Our target is L-serine deaminase from Clostridium, or possibly one domain of it, and our binder is a nanobody of 119 residues.

The target sequence: MDISIMDVIGPVMIGPSSSHTAGAARLGGAARALCGKTFNRAEFGLHGSFAKTYRGHGTDLALLAGIIGMSPEDGRIPDAFQIAAEQGLTWKFFEKQMEGVHENAVEIRLFDGEEQVLCMVGSSIGGGRIMINDLNGCRIDLSAELPAIVISHMDRKGMIHQITSVLLDEDMNVGTLKLTRNTKGEHALSIIEVDESVDDKILERLRRIPDVLSVQAVQI

The starting nanobody: QVQLVESGGGLVQAGGSLRLSCGASGTKIIPDRMGWYRQASGKQRELVASISDIGITNYADSVKGRFTISRDNAKNTVYLQMNSLKPEDTAVYYCKATLKIAPGPSEYWGQGTQVTVSS

Structure prediction before any mutation:
Amino acid sequence: MDISIMDVIGPVMIGPSSSHTAGAARLGGAARALCGKTFNRAEFGLHGSFAKTYRGHGTDLALLAGIIGMSPEDGRIPDAFQIAAEQGLTWKFFEKQMEGVHENAVEIRLFDGEEQVLCMVGSSIGGGRIMINDLNGCRIDLSAELPAIVISHMDRKGMIHQITSVLLDEDMNVGTLKLTRNTKGEHALSIIEVDESVDDKILERLRRIPDVLSVQAVQI
Amino acid sequence: QVQLVESGGGLVQAGGSLRLSCGASGTKIIPDRMGWYRQASGKQRELVASISDIGITNYADSVKGRFTISRDNAKNTVYLQMNSLKPEDTAVYYCKATLKIAPGPSEYWGQGTQVTVSS
């Protein structure tokens, strides 16, 4: 993988300066954004090249930095472990073999005590770019380069109609829409990339649709 | 301890502008949401504007088009630009921050700054 395009314009000049580190911070940020609940513990299962190199490139710092809200350019990334520990967050990093994923993949699990509140698999694919491969057991393959709305809902007739009616009323232009099921007749995820910035009014309207379980927005 | 410190309040004539700022100290964790609430004498505290760590905003209908919220995550600071001020905007303005990391308090409030708009 060649990152030459990003050498000029990438997140290079503050803290860890590689596209490897920027992608890691964006993965942490994505997990944080997609988590609709508070958490106090994080587990990072690292695959392939991530597992082999994470300490030497500051990948572990960057992943945790993203979890605590730092952007890839944040000059405080080198302090992420100290900052997180002072706030009472605990974490661990370990190697995890995964099939069908990029060599720089991570599984991020977030917990509130013993309750798992998020499981995300994501990849750092070069140039500081990411792919969110899976969310809570559903394959989603979302780059989040456009603003994206991720809706967990019951697998009910008419759900897409209700969701898109809200988006139309709010004058949102849909770039992509994907519905994926975890279990037929039970739960689904709707992933919608839009051209416009997302405000909280739209998210709250979506949350009021019957059988919607959660609504989160992500922008990388 | 996490503390929120507001500044920028004061007296201004109707039609004027003020800019409020609020810095969060005592933590380097980026708040998941920061915002402004106000309480006029004899009324309940109400949301004015809030903004998430990724820029998702929420405005009260009464201030849309006149007020703009923004934040600087590196400084843990939120700003409220208030334009076209009206006497009914007179209130104590409170900064609020929420944290996504448990344990500990998930919400923090500032002590407030007075904004007075004269007719």

The site combines nonpolar and charged surfaces. CDR1 lies against the target's Ile68, Met70 and Ile83, with Arg32 and Arg76 nearby. CDR3 reaches Phe39 and Leu89, while CDR2 faces the acidic pair Asp199 and Asp200. Numbering runs sequentially along each chain, without an antibody scheme.

Every structure and outcome here comes from modelling the interface, and none from measurement. Each candidate makes one replacement in the baseline, the leading design at that moment, and is compared with it.

We begin in CDR3 with A102Y, which is predicted to be neutral. The alanine only grazes the target's Phe39 and Gln87, whereas tyrosine rests against Thr38 and Asp112 and hydrogen-bonds to the latter. These new contacts bring no net gain, so we keep alanine.

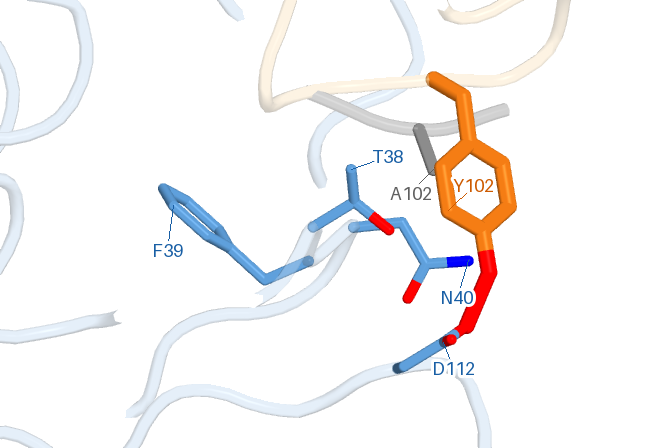
A102Y near the target's Thr38, Phe39 and Asp112, with the old side chain in gray, the new one in orange and target residues in blue. These views use one predicted model apiece and draw its polar contacts as dashes; the text counts only contacts that most of the models share.

I30M, in CDR1, ranks about level with the baseline. Ile30 lies against the target's Gly69 and Met70, and its backbone hydrogen-bonds to Arg32 and to the backbone of Ile68. Methionine keeps only the Arg32 bond, but lies along Ile68, Gly69 and Arg76. Although the binder's Thr27 and Ile29 also lose contacts, one nonpolar side chain seems able to substitute for another. Isoleucine stays.

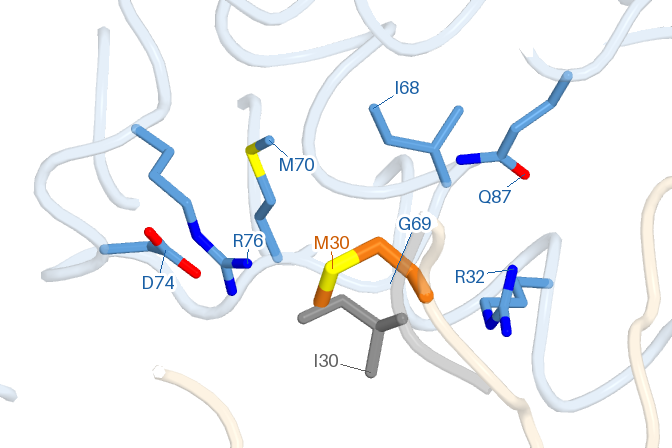
I30M among the target's Arg32, Ile68, Gly69, Met70 and Arg76.

With I56D, in CDR2, the modelled interface deteriorates sharply, and we discard the change. Ile56 sits against the target's Asp199 and Asp200, while the aspartate cannot be placed reliably. We have no new contacts to read, but losing nonpolar surface and adding negative charge beside two carboxylates are both plausible costs.

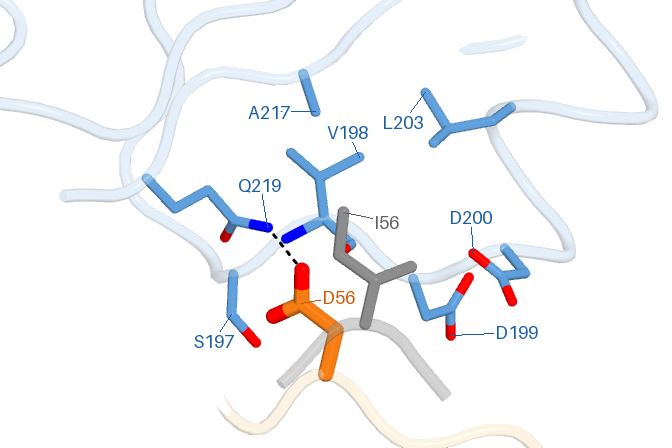
I56D beside the target's Val198, Asp199 and Asp200.

Back in CDR1, I29Y leaves predicted binding essentially unchanged. Isoleucine touches the target's Ile68, Ile83 and Gln87. Tyrosine gives up Ile83, keeps the other two and adds a hydrogen bond to Arg32. It looks like an even trade, and the baseline stands.

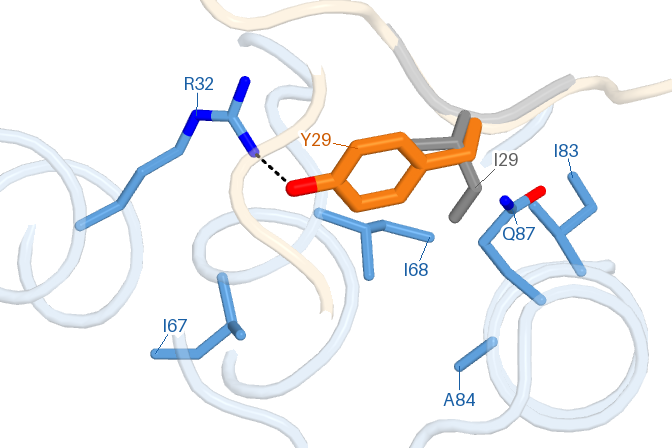
I29Y with the target's Arg32, Ile68, Ile83 and Gln87.

I30G gives a poorer predicted binder and is dropped. Glycine retains the backbone bond to the target's Arg32, but loses the bond to Ile68 and the contacts with Gly69 and Met70. Methionine lost that same bond without penalty, so the likelier cause is the missing side chain, perhaps along with a more flexible loop.

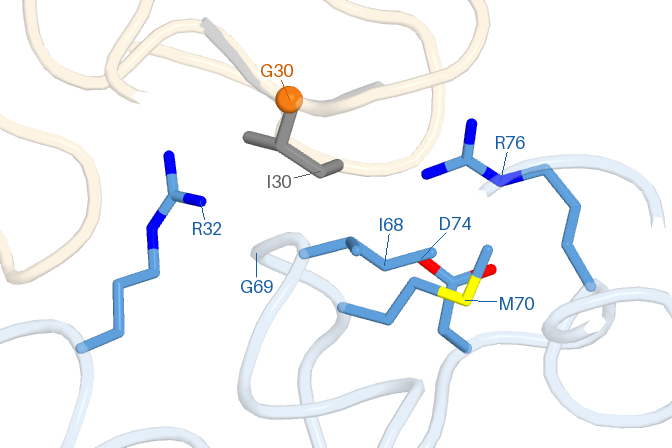
I30G next to the target's Arg32, Ile68, Gly69 and Met70.

S50T, in CDR2, ranks better and becomes the baseline. Serine has no consistent partner, whereas threonine hydrogen-bonds to the target's Asp200. Both carry a hydroxyl, so the added methyl may help orient it. The binder's Arg33 also settles against Asp200 and its Ile54 against Gln219, while its Thr57 loses a backbone bond to Asp200 and its Pro103 leaves Gly88.

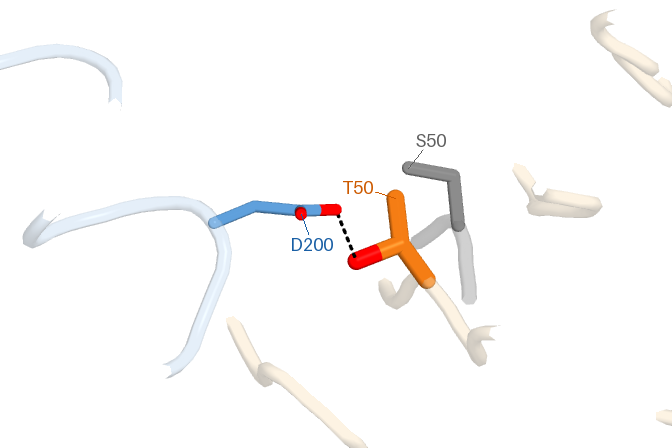
S50T and the target's Asp200.

K28L, in CDR1, is expected to reduce affinity. Lysine lies against the target's Ile83, while leucine only skims Arg76, Ile83 and Gln87. Farther away, the binder's Ile56 gains contacts, but those just acquired by Arg33, Thr50 and Ile54 disappear. The binder may be shifting as a whole, though the contacts do not tell us why. We keep lysine.

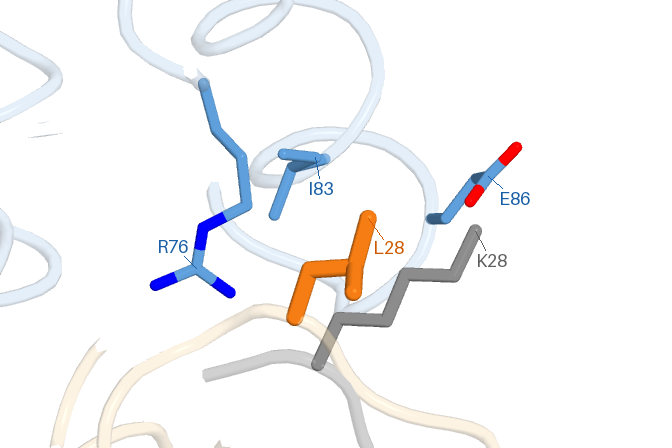
K28L near the target's Arg76, Ile83 and Glu86.

I56L ranks worse, so it too is set aside. In the current baseline, Ile56 rests against the target's Asp199 and Gln219; leucine meets Val198 instead. Again the recent gains at the binder's Arg33, Thr50 and Ile54 vanish, although its Thr57 and Asn58 find contacts. Leucine and isoleucine are isomers, which suggests that the position of the branch matters here.

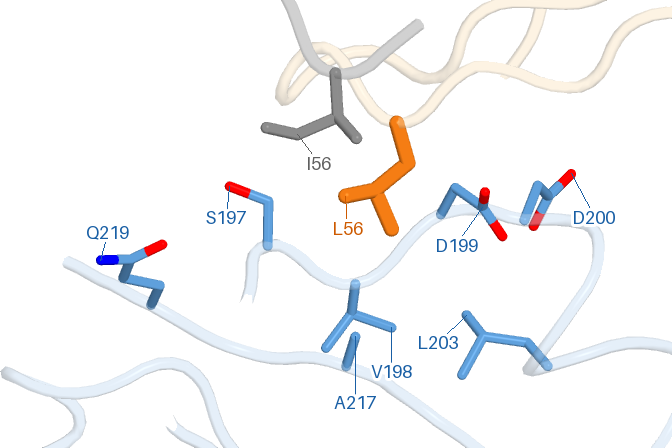
I56L with the target's Val198, Asp199, Asp200 and Gln219.

With N58T, also in CDR2, the modelled interface improves, and we carry the replacement forward. Asparagine makes only glancing contact with the target's Asp199, Asp200 and Lys201. Threonine fits against all three and hydrogen-bonds to the backbone of Asp200. Its compact, branched shape probably lets it approach this surface closely.

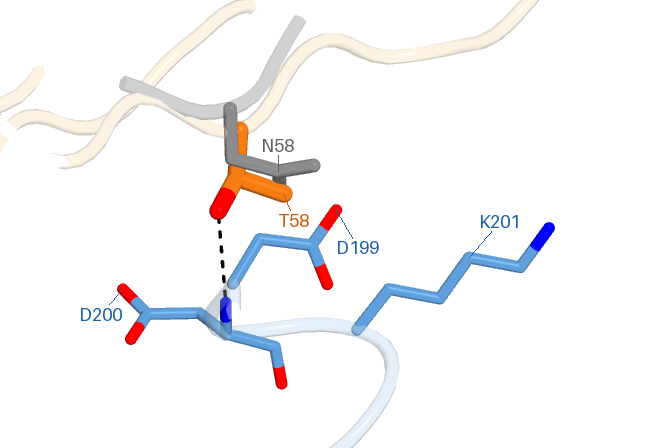
N58T facing the target's Asp199, Asp200 and Lys201.

At the same position, T58Q is predicted to be strongly deleterious. Glutamine still touches the target's Asp200, but loses the hydrogen bond and the contacts with Asp199 and Lys201. Elsewhere, the binder's Ile56 and Thr57 gain contacts while Arg33 and Ala102 lose some. The longer side chain apparently cannot reproduce the close fit, and threonine remains.

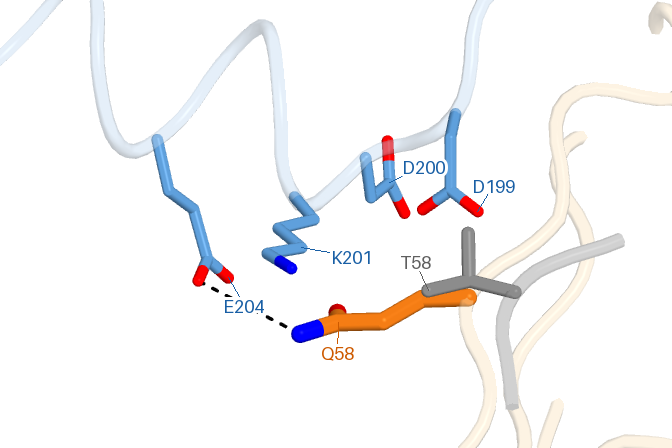
T58Q alongside the target's Asp199, Asp200 and Lys201.

P103R, in CDR3, is expected to enhance affinity, and it joins the baseline. Proline just brushes the target's Asn40. Arginine lies against it and hydrogen-bonds to the backbones of Asn40 and Gly88, a natural role for a long side chain rich in donors. The loop's other contacts shift too: Ile101 gains the target's Ile67 and Ile68, Lys100 trades a hydrogen bond to Arg32 for packing, and Ala102 loses some packing. Removing proline's constraint may therefore contribute.

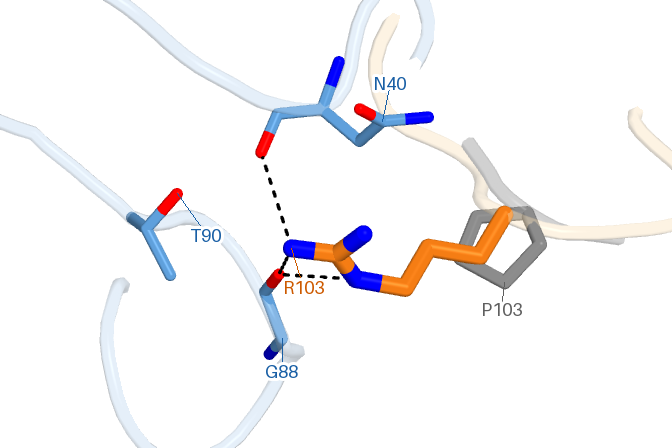
P103R with the target's Asn40, Gly88 and Thr90.

T58R yields a poorer predicted binder and is not retained. A positive charge might seem suited to this acidic region, yet arginine only grazes the target's Asp200 and Glu204, forming no salt bridge. Threonine's bond to the Asp200 backbone goes, as do the binder's Thr50 bond and its contacts with Gln219, despite some gains elsewhere. Fit seems to count for more than charge here.

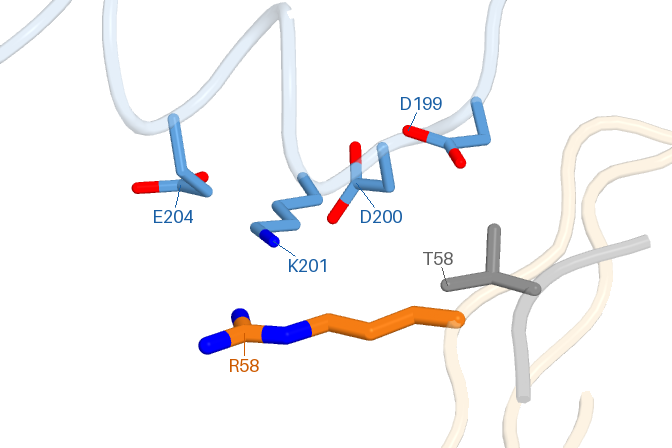
T58R near the target's Asp200, Lys201 and Glu204.

For T27S, in CDR1, the predicted effect is neutral. Threonine hydrogen-bonds to the target's Gln87, while serine finds no lasting partner, and the binder's Ile29 and Ile30 lose contacts with Ile68. The contacts do not explain why these losses cost so little. The baseline keeps threonine.

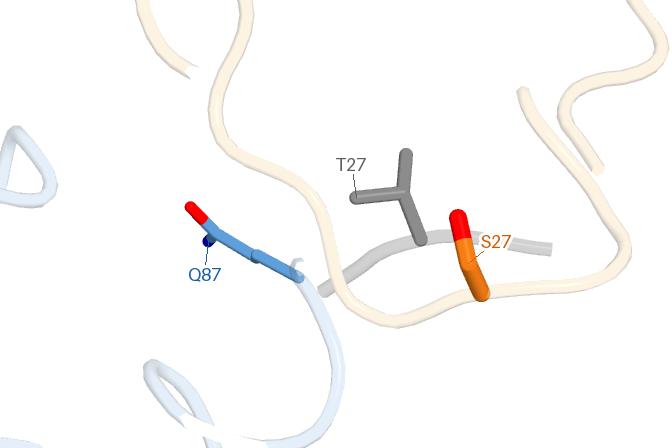
T27S and the target's Gln87.

I30R ranks far worse, and isoleucine again stays. Arginine keeps the backbone bond to the target's Arg32 and forms a salt bridge with Asp74, but it also brings positive charge close to Arg76. The contacts with Ile68, Gly69 and Met70 are gone. Repulsion and lost nonpolar contact probably outweigh the salt bridge.

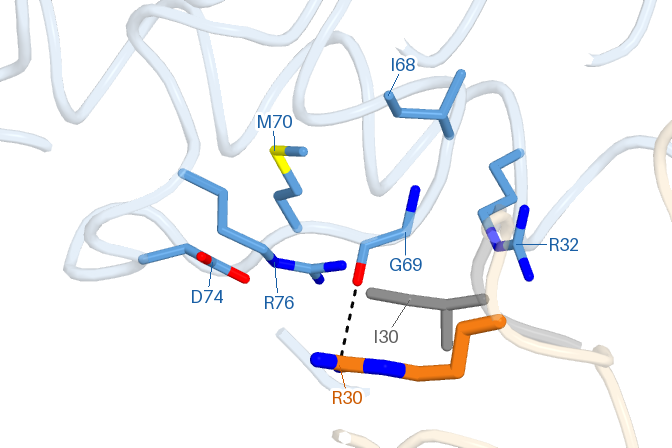
I30R among the target's Arg32, Met70, Asp74 and Arg76.

I56S is expected to reduce affinity greatly and is rejected. Serine hydrogen-bonds to the backbone of the target's Val198, but gives up isoleucine's contacts with Asp199 and Gln219. Since serine is uncharged, repulsion cannot explain every loss at this position. Taken with aspartate and leucine, it points to a need for nonpolar bulk of a particular shape.

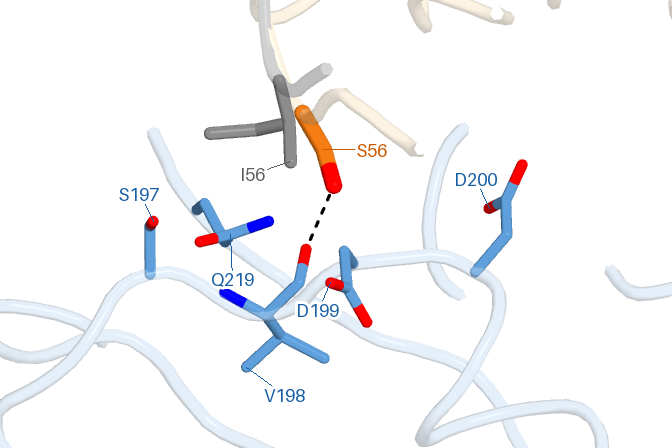
I56S beside the target's Val198, Asp199 and Gln219.

The best design overall thus combines S50T, N58T and P103R. It is a far better predicted binder than the starting nanobody, and its interface is modelled with confidence.

Its sequence: QVQLVESGGGLVQAGGSLRLSCGASGTKIIPDRMGWYRQASGKQRELVATISDIGITTYADSVKGRFTISRDNAKNTVYLQMNSLKPEDTAVYYCKATLKIARGPSEYWGQGTQVTVSS

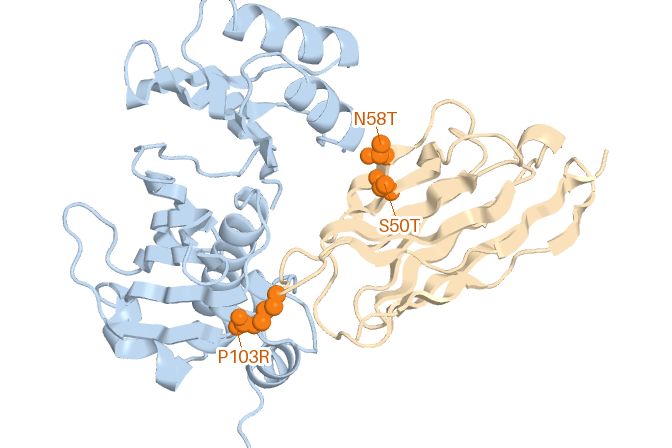
The final complex, with the target in pale blue, the binder in pale orange and the side chains that differ from the start as orange spheres.

So what does this target want? Around its Asp200, the predictions favor compact hydroxyl-bearing side chains, specifically threonine at binder positions 50 and 58, alongside the salt bridge from the binder's Arg33. Position 56 does best with isoleucine against Asp199 and Gln219. In CDR1, they favor a sizeable nonpolar residue at 30, isoleucine or methionine, and lysine over leucine at 28. In CDR3, they favor arginine at 103, reaching the backbones of the target's Asn40 and Gly88.

The modelled interface also rests on the binder's Asp53 pairing with Arg32, and its Lys100 and Ile101 lying against Phe39, though none of these was varied. Positions 27, 29 and 102 each tolerate the one alternative tried. The predictions argue against long side chains at 58, small polar or acidic ones at 56, and glycine or arginine at 30. On this surface, a new hydrogen bond or salt bridge tends to help only when the close fit around it survives.